Designing a minibinder against a MoaD/ThiS family protein

The target is a MoaD/ThiS family protein from Emcibacteraceae.

Target sequence: MSKADEAVAILRVSGSECTLPLSEVTIDRFLAEARAVGLEEFSVYCNGEEVHGPADLLAIENAIYVIAPPDEELPDEDEDEEPPHDSD

Starting binder: SNKEKEEEKRAMKAFSKIAEIAAEKFGEELEKILKEAKSKEEIADKVVELAKDHADEEDFENFRKAVKMNSFENVIASFEFMLIQAKKRKRKKN

Predicted structure:
């Protein structure tokens, strides 16, 4: 078979795990997986690093992607309570 | 080439920037756009109008480049993802 059939990553959601072809490491796939388990709000992680937007999502062979409910984090983690404004 | 990879990175970075602005500042309008739009080009046009005062021309040129690189489905999903992230941040602020 071609190398494309061997290029996969791992997806974990709600305690379940499956393999995911790199071509399916996409935001639309992660939305579908979250909806399938009833998550209205969720976070996505790649190898432990949170994906904050499409630019942060890289398709990496053998990476572990996690879809999880939003972090129940305390408000005073840092003074950085929201991202800086996007003025350039 | 390395230049092409850097251009794609800039495009996706601008996409994330513009999508974040739209989701954070114009969430209800963005939801309407995603529900009603019939193409990714229509989404791009309407989002640029929403965010016109929040980014410069280079950002919008790169944003349109990213929209062109992505499927209609992934453009919609990416904006929906950003709406979800915006809701999360609003809850943390409260």
């Amino acid at each position: 078979m071609s190398k494309a059939d061997e290029a996969v990553a791992i997806l974990r959601v709600s305690g379940s795990e499956c393999t995911l072809p790199l071509s399916e490491v996409t935001i639309d796939r992660f939305l579908a997986e979250a909806r399938a388990v009833g998550l209205e709000e969720f976070s996505v992680y790649c190898n432990g690093e949170e994906v904050h937007g499409p630019a942060d999502l890289l398709a990496i062979e053998n990476a572990i992607y996690v879809i999880a409910p939003p972090d129940e984090e305390l408000p005073d983690e840092d003074e950085d309570e929201e991202p800086p404004h996007d003025s350039d | 080439s390395n230049k092409e990879k850097e251009e794609e990175k800039r495009a996706m970075k601008a996409f994330s920037k513009i999508a974040e602005i739209a989701a954070e500042k114009f969430g209800e309008e963005l939801e309407k756009i995603l529900k009603e739009a019939k193409s990714k080009e229509e989404i791009a046009d309407k989002v640029v109008e929403l965010a016109k005062d929040h980014a410069d021309e280079e950002d919008f040129e790169n944003f349109r480049k990213a929209v062109k690189m992505n499927s209609f489905e992934n453009v919609i999903a990416s904006f929906e993802f950003m709406l979800i992230q915006a809701k999360k941040r609003k809850r943390k602020k409260n």

Every structure and outcome here is a computer prediction, and none has been tested in the lab.

Round 1. The binder's E20, in helix 1, and K92, in helix 5, make no lasting contact with the target. How does E20D/K92R affect predicted binding? Result: It doesn't, really. Both replacements keep their charge and neither engages the target, so the starting design remains the incumbent, the best so far.

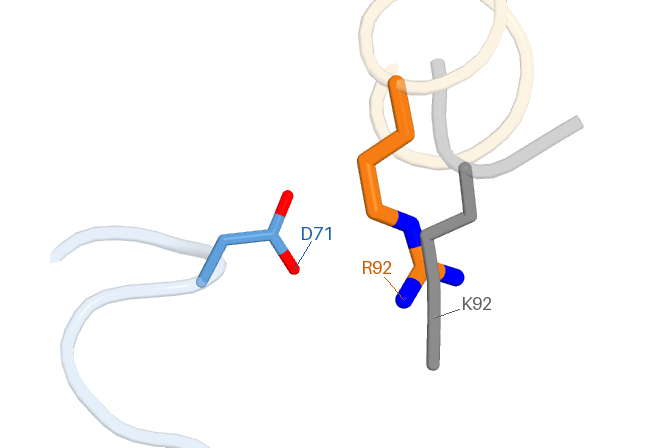
K92R near target D71, with the old binder overlaid on the new pose; in close-ups, old side chains are gray, new ones orange and target residues blue. The close-ups each come from a single predicted structure, whose polar contacts are dashed; the description keeps to bonds found in a majority of the models.

Round 2. In binder helix 5, E80 rests on target L31 and forms a salt bridge with R35, while I84 packs against target E41 and F42. Does E80M/I84A hurt predicted binding? Result: Yes, it hurts. M80 only grazes L31 and R35, A84 loses touch with the target, and binder Q85 gives up its hydrogen bond to the target's F42 backbone. Losing the charge pair, the packing or both could explain the drop.

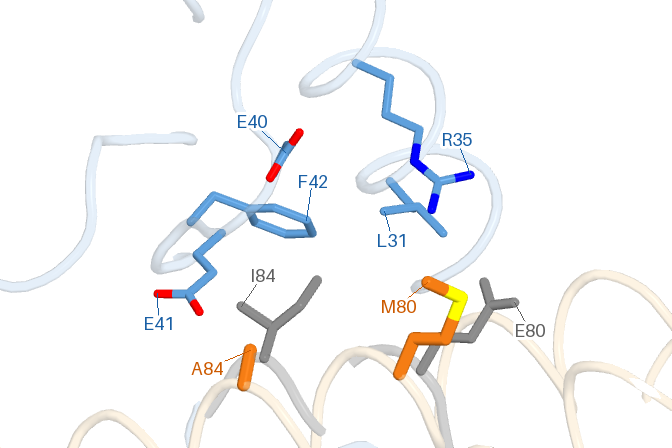
E80M/I84A with target L31, R35, E40, E41 and F42.

Round 3. Binder K25, in helix 1, has no stable target contact, but N74, in helix 5, hydrogen bonds to the backbone of target I27 and D28. What would you expect from K25V/N74Q? Result: Expect roughly unchanged binding. Neither new residue holds on to the target, which suggests that N74's hydrogen bonds contribute little. The incumbent stays.

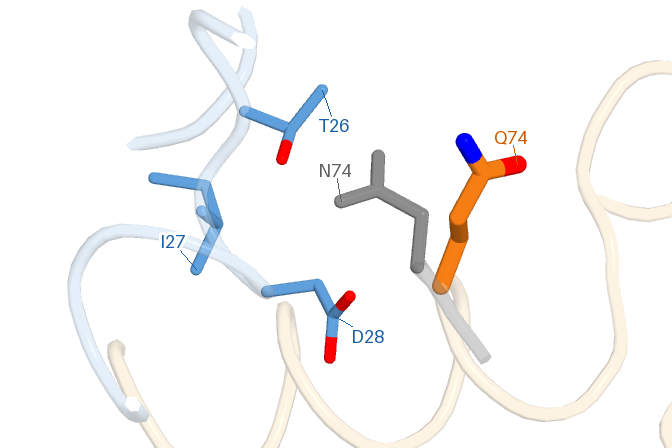
N74Q with target T26, I27 and D28.

Round 4. The binder's H54 is a loop residue with no regular target contact, and A77, in helix 5, sits against target I27 and D28. Is predicted binding diminished in H54N/A77M? Result: Yes, greatly. N54 stays out of contact, while M77 packs on target D28 and L31 and leaves I27. Binder N74 also loses its bond to D28. Methionine may be too long for a spot where the helix lies close to the target, though an effect of H54N on the binder's fold can't be excluded.

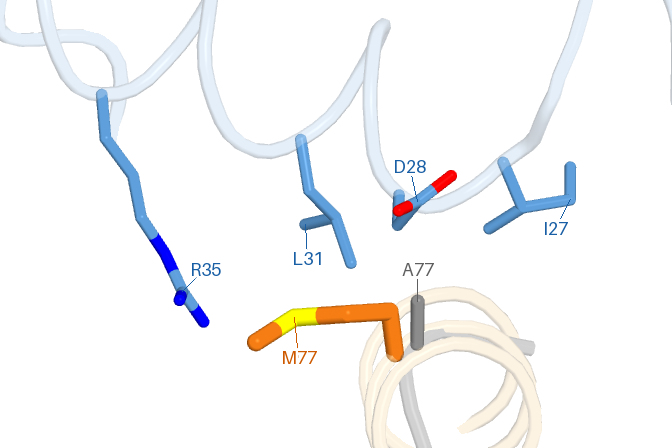
A77M with target I27, D28, L31 and R35.

Round 5. Binder S16, in helix 1, hydrogen bonds to the backbone of target A55, and S78, in helix 5, just brushes target I27 and P54. Is S16D/S78N favourable or unfavourable for predicted binding? Result: Favourable, and this becomes the incumbent. D16 keeps the hydrogen bond and adds packing on target G53, P54 and A55, while N78 settles against P54. A closer fit around this proline seems to outweigh D16's proximity to the like-charged target D56, along with two lost contacts: binder N74 to target D28 and binder F81 to target V51. Either mutation could be responsible.

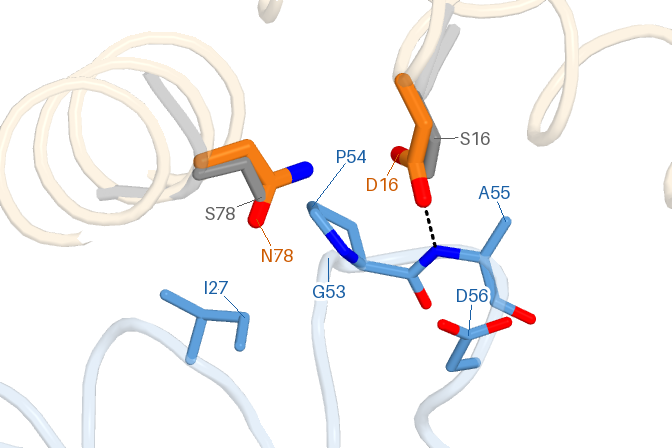
S16D/S78N with target I27, G53, P54, A55 and D56.

Round 6. Binder N78 now lies on target P54, and I84 on target E41 and F42. Does N78L/I84R leave the target bound more firmly in the model than the incumbent does? Result: No, far less firmly. L78 touches target I27 and P54, and R84 packs on target L31 and F42 and hydrogen bonds to the E40 backbone. But R84 also brings its positive charge near target R35. That repulsion, or a poor fit for leucine, may cancel the benefit of the new contacts.

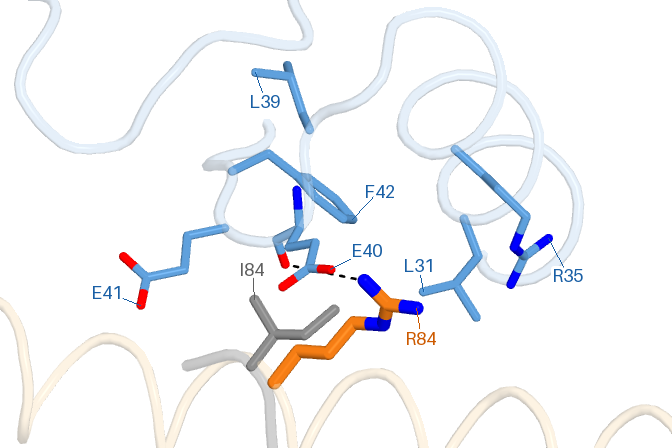
I84R with target L31, R35, L39, E40, E41 and F42.

Round 7. In binder helix 1, M12 packs on target P54 and A55, while D16 covers G53 through A55 and bonds to the A55 backbone. What does M12L/D16A do to predicted binding? Result: It weakens it. Both shorter side chains merely skim A55, and binder M82 comes off P54. Binder N78 and F81 pick up contacts with target I27 and H52 respectively, but these apparently don't make up for helix 1's looser hold.

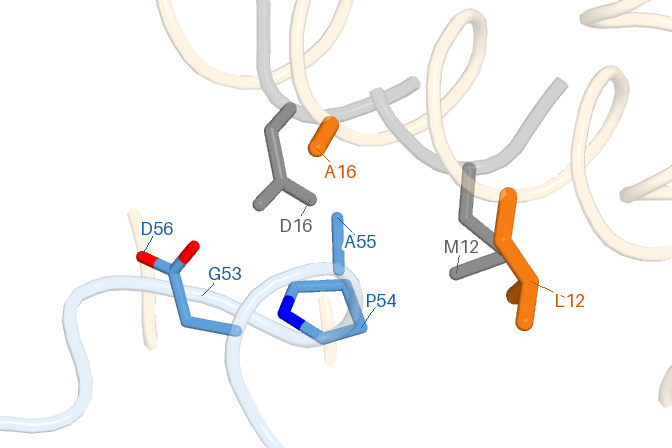
M12L/D16A with target G53, P54, A55 and D56.

Round 8. Binder F81, in helix 5, nestles among target I27, F42, V44 and G53. Further along, K88 hydrogen bonds to target S43, pairs with the charge of E50 and packs on P70. Does F81M/K88H harm predicted binding? Result: Yes, badly. M81 reaches target I27, V44 and V51 but misses F42 and G53, and H88 keeps only P70. Binder F15 and Q85 also lose their contacts, and binder E73 ends up near the like-charged target D28. Both the aromatic ring and the salt bridge are plausible losses, and this round can't separate them.

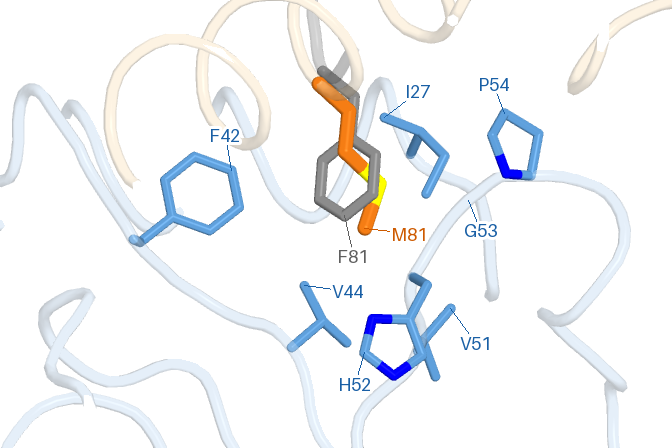
F81M with target I27, F42, V44, V51, H52, G53 and P54.

Round 9. Binder N78 touches target P54, and K88 meets target S43, E50 and P70. What would you expect if N78Q/K88E were applied? Result: Expect much weaker binding. Q78 packs on target I27 and P54, while binder F15 slips off P54. E88 keeps the S43 hydrogen bond and the P70 contact, but now presents a negative charge to target E50. Turning attraction into repulsion is the likeliest cause, though the longer residue at 78 may contribute.

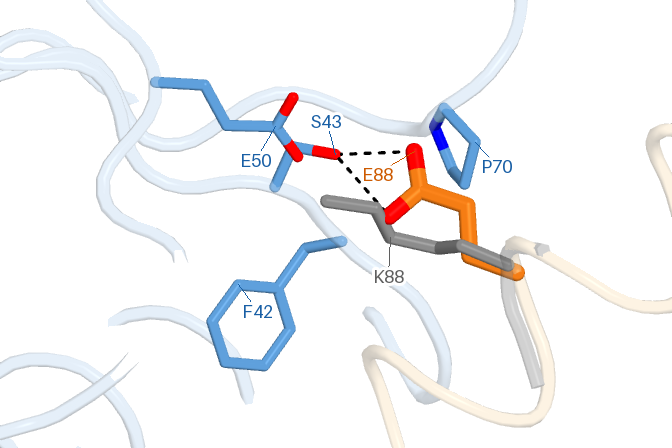
K88E with target F42, S43, E50 and P70, the old binder overlaid on the new pose.

Round 10. In binder helix 5, M82 leans on target P54 and Q85 hydrogen bonds to the target's F42 backbone. Is modelled binding diminished in M82Q/Q85F? Result: Yes, sharply. Q82 makes only glancing contact with target H52, G53 and P54, and F85 packs on H52 but has no side-chain group to make the hydrogen bond. Binder F81 regains target V51, while F15 leaves P54. The pair plausibly fails by putting a polar group where nonpolar packing was useful, and the reverse.

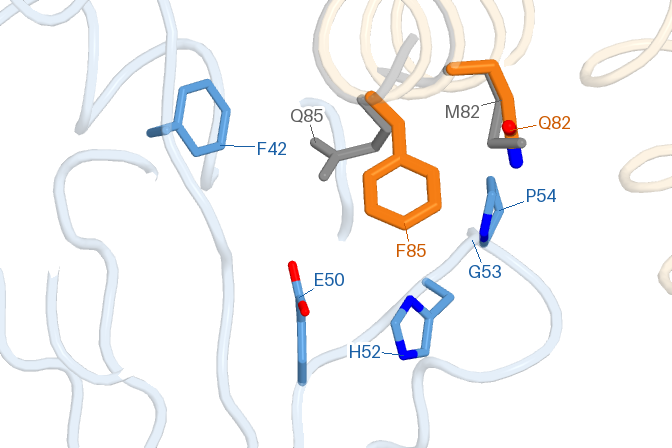
M82Q/Q85F with target F42, E50, H52, G53 and P54.

Round 11. Binder D16 packs along target G53 to A55 and bonds to the A55 backbone, while A77 fits against target I27 and D28. Is D16L/A77I favourable or unfavourable in the model? Result: Strongly unfavourable. No reliable bound arrangement emerges, so there are no new contacts to read. Leucine lacks aspartate's hydrogen-bonding side chain, and isoleucine may crowd position 77, as methionine seemed to.

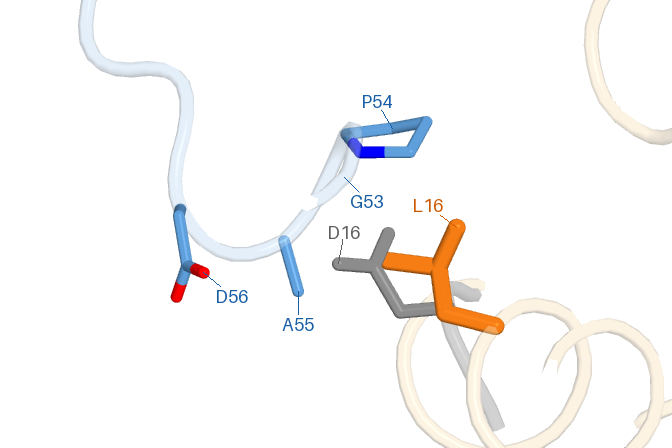
D16L with target G53, P54, A55 and D56.

Round 12. Binder F81 contacts target I27, F42, V44 and G53, and I84 adjoins target E41 and F42. Is F81I/I84N predicted to hold the target more firmly than the incumbent? Result: No, much less firmly. The model can't place this binder with any confidence. Presumably isoleucine can't fill the space of the phenyl ring, and asparagine may offer too little packing surface at 84.

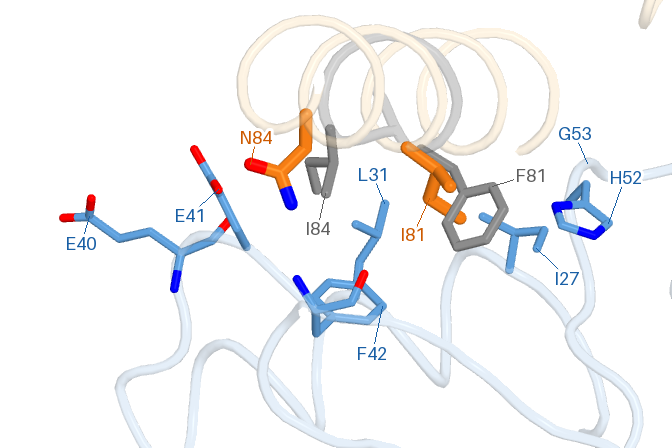
F81I/I84N overlaid on the earlier design's pose, with target I27, L31, E40, E41, F42, H52 and G53.

Round 13. Binder K13, in helix 1, grazes target A55, and I84 packs on target E41 and F42. How is predicted binding affected by K13R/I84H? Result: Positively, making this the new incumbent. R13 still only grazes A55. H84 keeps both packing partners and adds a hydrogen bond to the F42 backbone, while binder Q85 loses its own bond there. Histidine's ability to both pack and hydrogen bond makes it the likelier source of the gain, although neither mutation is tested alone.

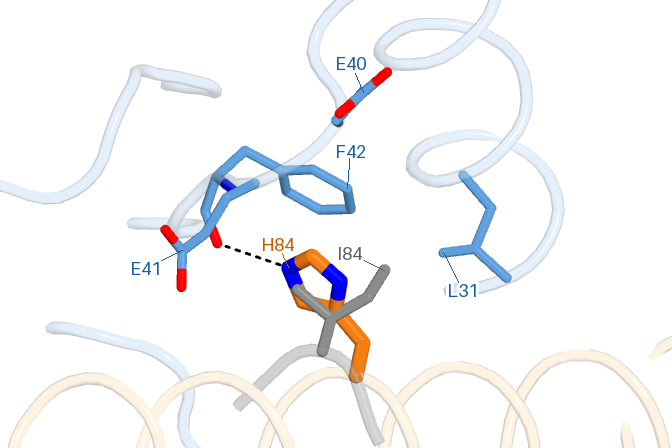
I84H with target L31, E40, E41 and F42.

Round 14. Binder N78 rests on target P54. In this incumbent, K88 packs on target E41 and P70, hydrogen bonds to S43 and the F42 backbone, and forms a salt bridge with E50. Does N78D/K88Y hurt predicted binding? Result: Yes, severely. D78 still lies on P54, but Y88 retains only P70. The loss of lysine's polar network is the most visible explanation, though the new charge at 78 could also be costly.

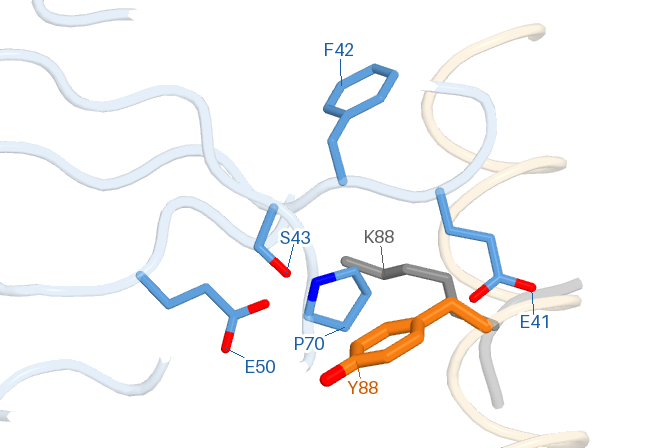
K88Y with target E41, F42, S43, E50 and P70.

Round 15. Neither binder G27, in helix 2, nor K92 has a persistent target contact. What would you expect from G27P/K92R? Result: Expect about the same binding. P27 remains off the interface, and R92 picks up a contact with target L74. That residue lies in the target's acidic tail, which is probably flexible and may offer little grip. The incumbent is kept.

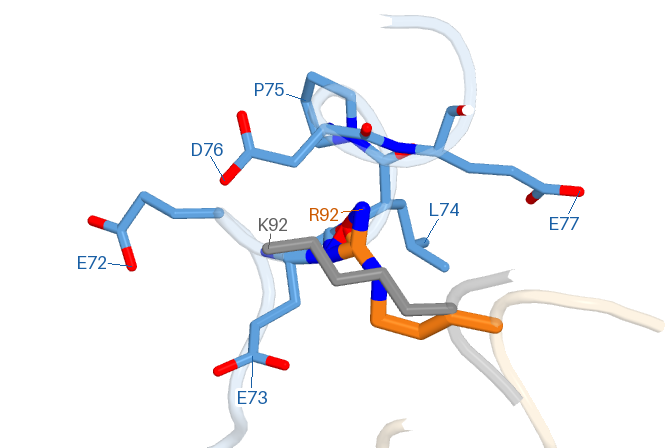
K92R with target E72 through E77, the old binder overlaid on the new pose.

Round 16. Binder K87 and K92, late in helix 5, both lack a regular partner on the target. Is predicted binding diminished in K87R/K92R? Result: No, it is essentially unchanged. The charges are preserved and neither arginine makes a lasting contact, so even the touch on target L74 fails to recur. The incumbent stands.

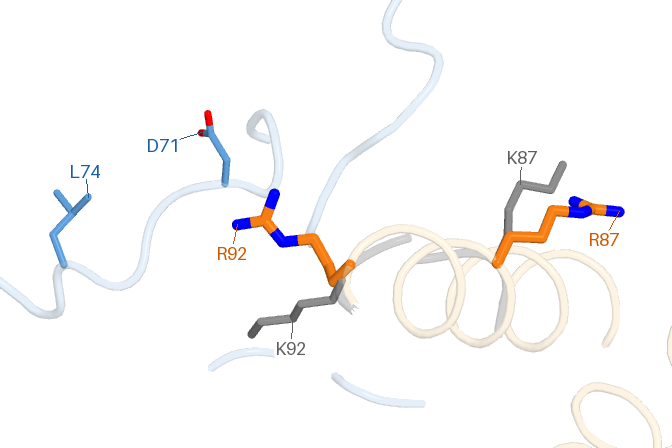
K87R/K92R with target D71 and L74.

Round 17. Binder A77 sits against target I27 and D28, and M82 against target P54. Is A77F/M82F favourable or unfavourable for predicted binding? Result: Very unfavourable. The model finds no convincing way to dock this variant. Two bulky rings may keep helix 5 from seating, which would fit the earlier losses with larger residues at 77.

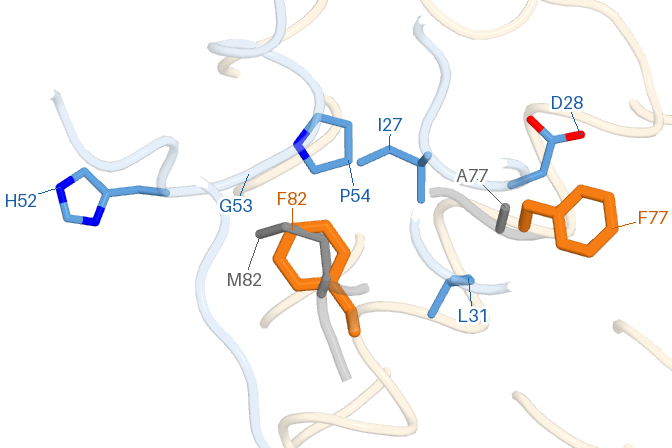
A77F/M82F with target I27, D28, L31, H52, G53 and P54.

Round 18. Binder F15, in helix 1, packs on target P54, and F81 now contacts target I27, V44 and G53. Does F15V/F81S give a firmer predicted hold than the incumbent? Result: No, a far weaker one, with no trustworthy pose. Removing both rings probably strips much of the nonpolar surface from the interface, and may loosen the binder's own packing too.

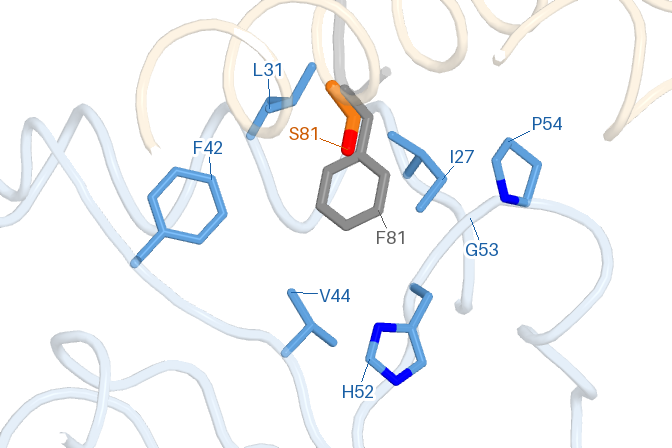
F81S overlaid on the earlier design's pose, with target I27, L31, F42, V44, H52, G53 and P54.

Round 19. Binder F81 lies on target I27, V44 and G53, next to M82 on target P54. How does F81Y/M82H affect predicted binding? Result: Very negatively. Y81 keeps those partners, adds target F42 and H52, and hydrogen bonds to the V51 backbone, while H82 only skims H52, G53 and P54. The added contacts don't explain so large a drop. The cost may lie in burying tyrosine's hydroxyl or in losing methionine's packing on the proline.

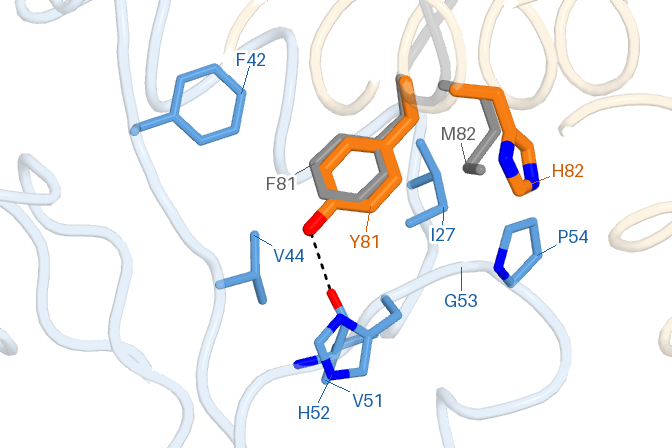
F81Y/M82H with target I27, F42, V44, V51, H52, G53 and P54.

The best design overall is the round 13 incumbent, which carries K13R/S16D/S78N/I84H. It is predicted to bind better than the start, with a confidently modelled interface.

Final binder: SNKEKEEEKRAMRAFDKIAEIAAEKFGEELEKILKEAKSKEEIADKVVELAKDHADEEDFENFRKAVKMNSFENVIANFEFMLHQAKKRKRKKN

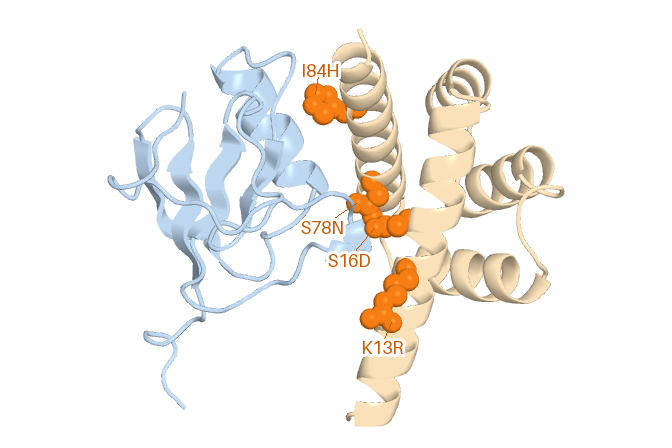
The whole final complex, with the target pale blue, the binder pale orange and side chains that differ from the start shown as orange spheres.

So what does this target want? Since mutations come in pairs, preferences at single positions are inferences. The predictions favor a binder that closely surrounds target P54 and A55, using nonpolar M12, F15 and M82 together with short, polar D16 and N78. Beside that patch, they favor phenylalanine at binder position 81, against target I27, V44 and G53, and a small alanine at 77, against target I27 and D28.

Further along helix 5, the predictions favor polar side chains that can reach the target's backbone and acidic groups. Binder H84 packs and bonds at target F42, and Q85 bonds to the target's H52 backbone in the final design. Binder K88 links target F42, S43 and E50, and R91 pairs with target E41.

The predictions weigh against bulk at binder position 77, replacing F81 or M82, giving up the lysine at 88, and placing a positive charge near target R35. Extra contacts alone are no guarantee of improvement, and the substitutions tried at binder positions 20, 25, 27, 74, 87 and 92 make little predicted difference.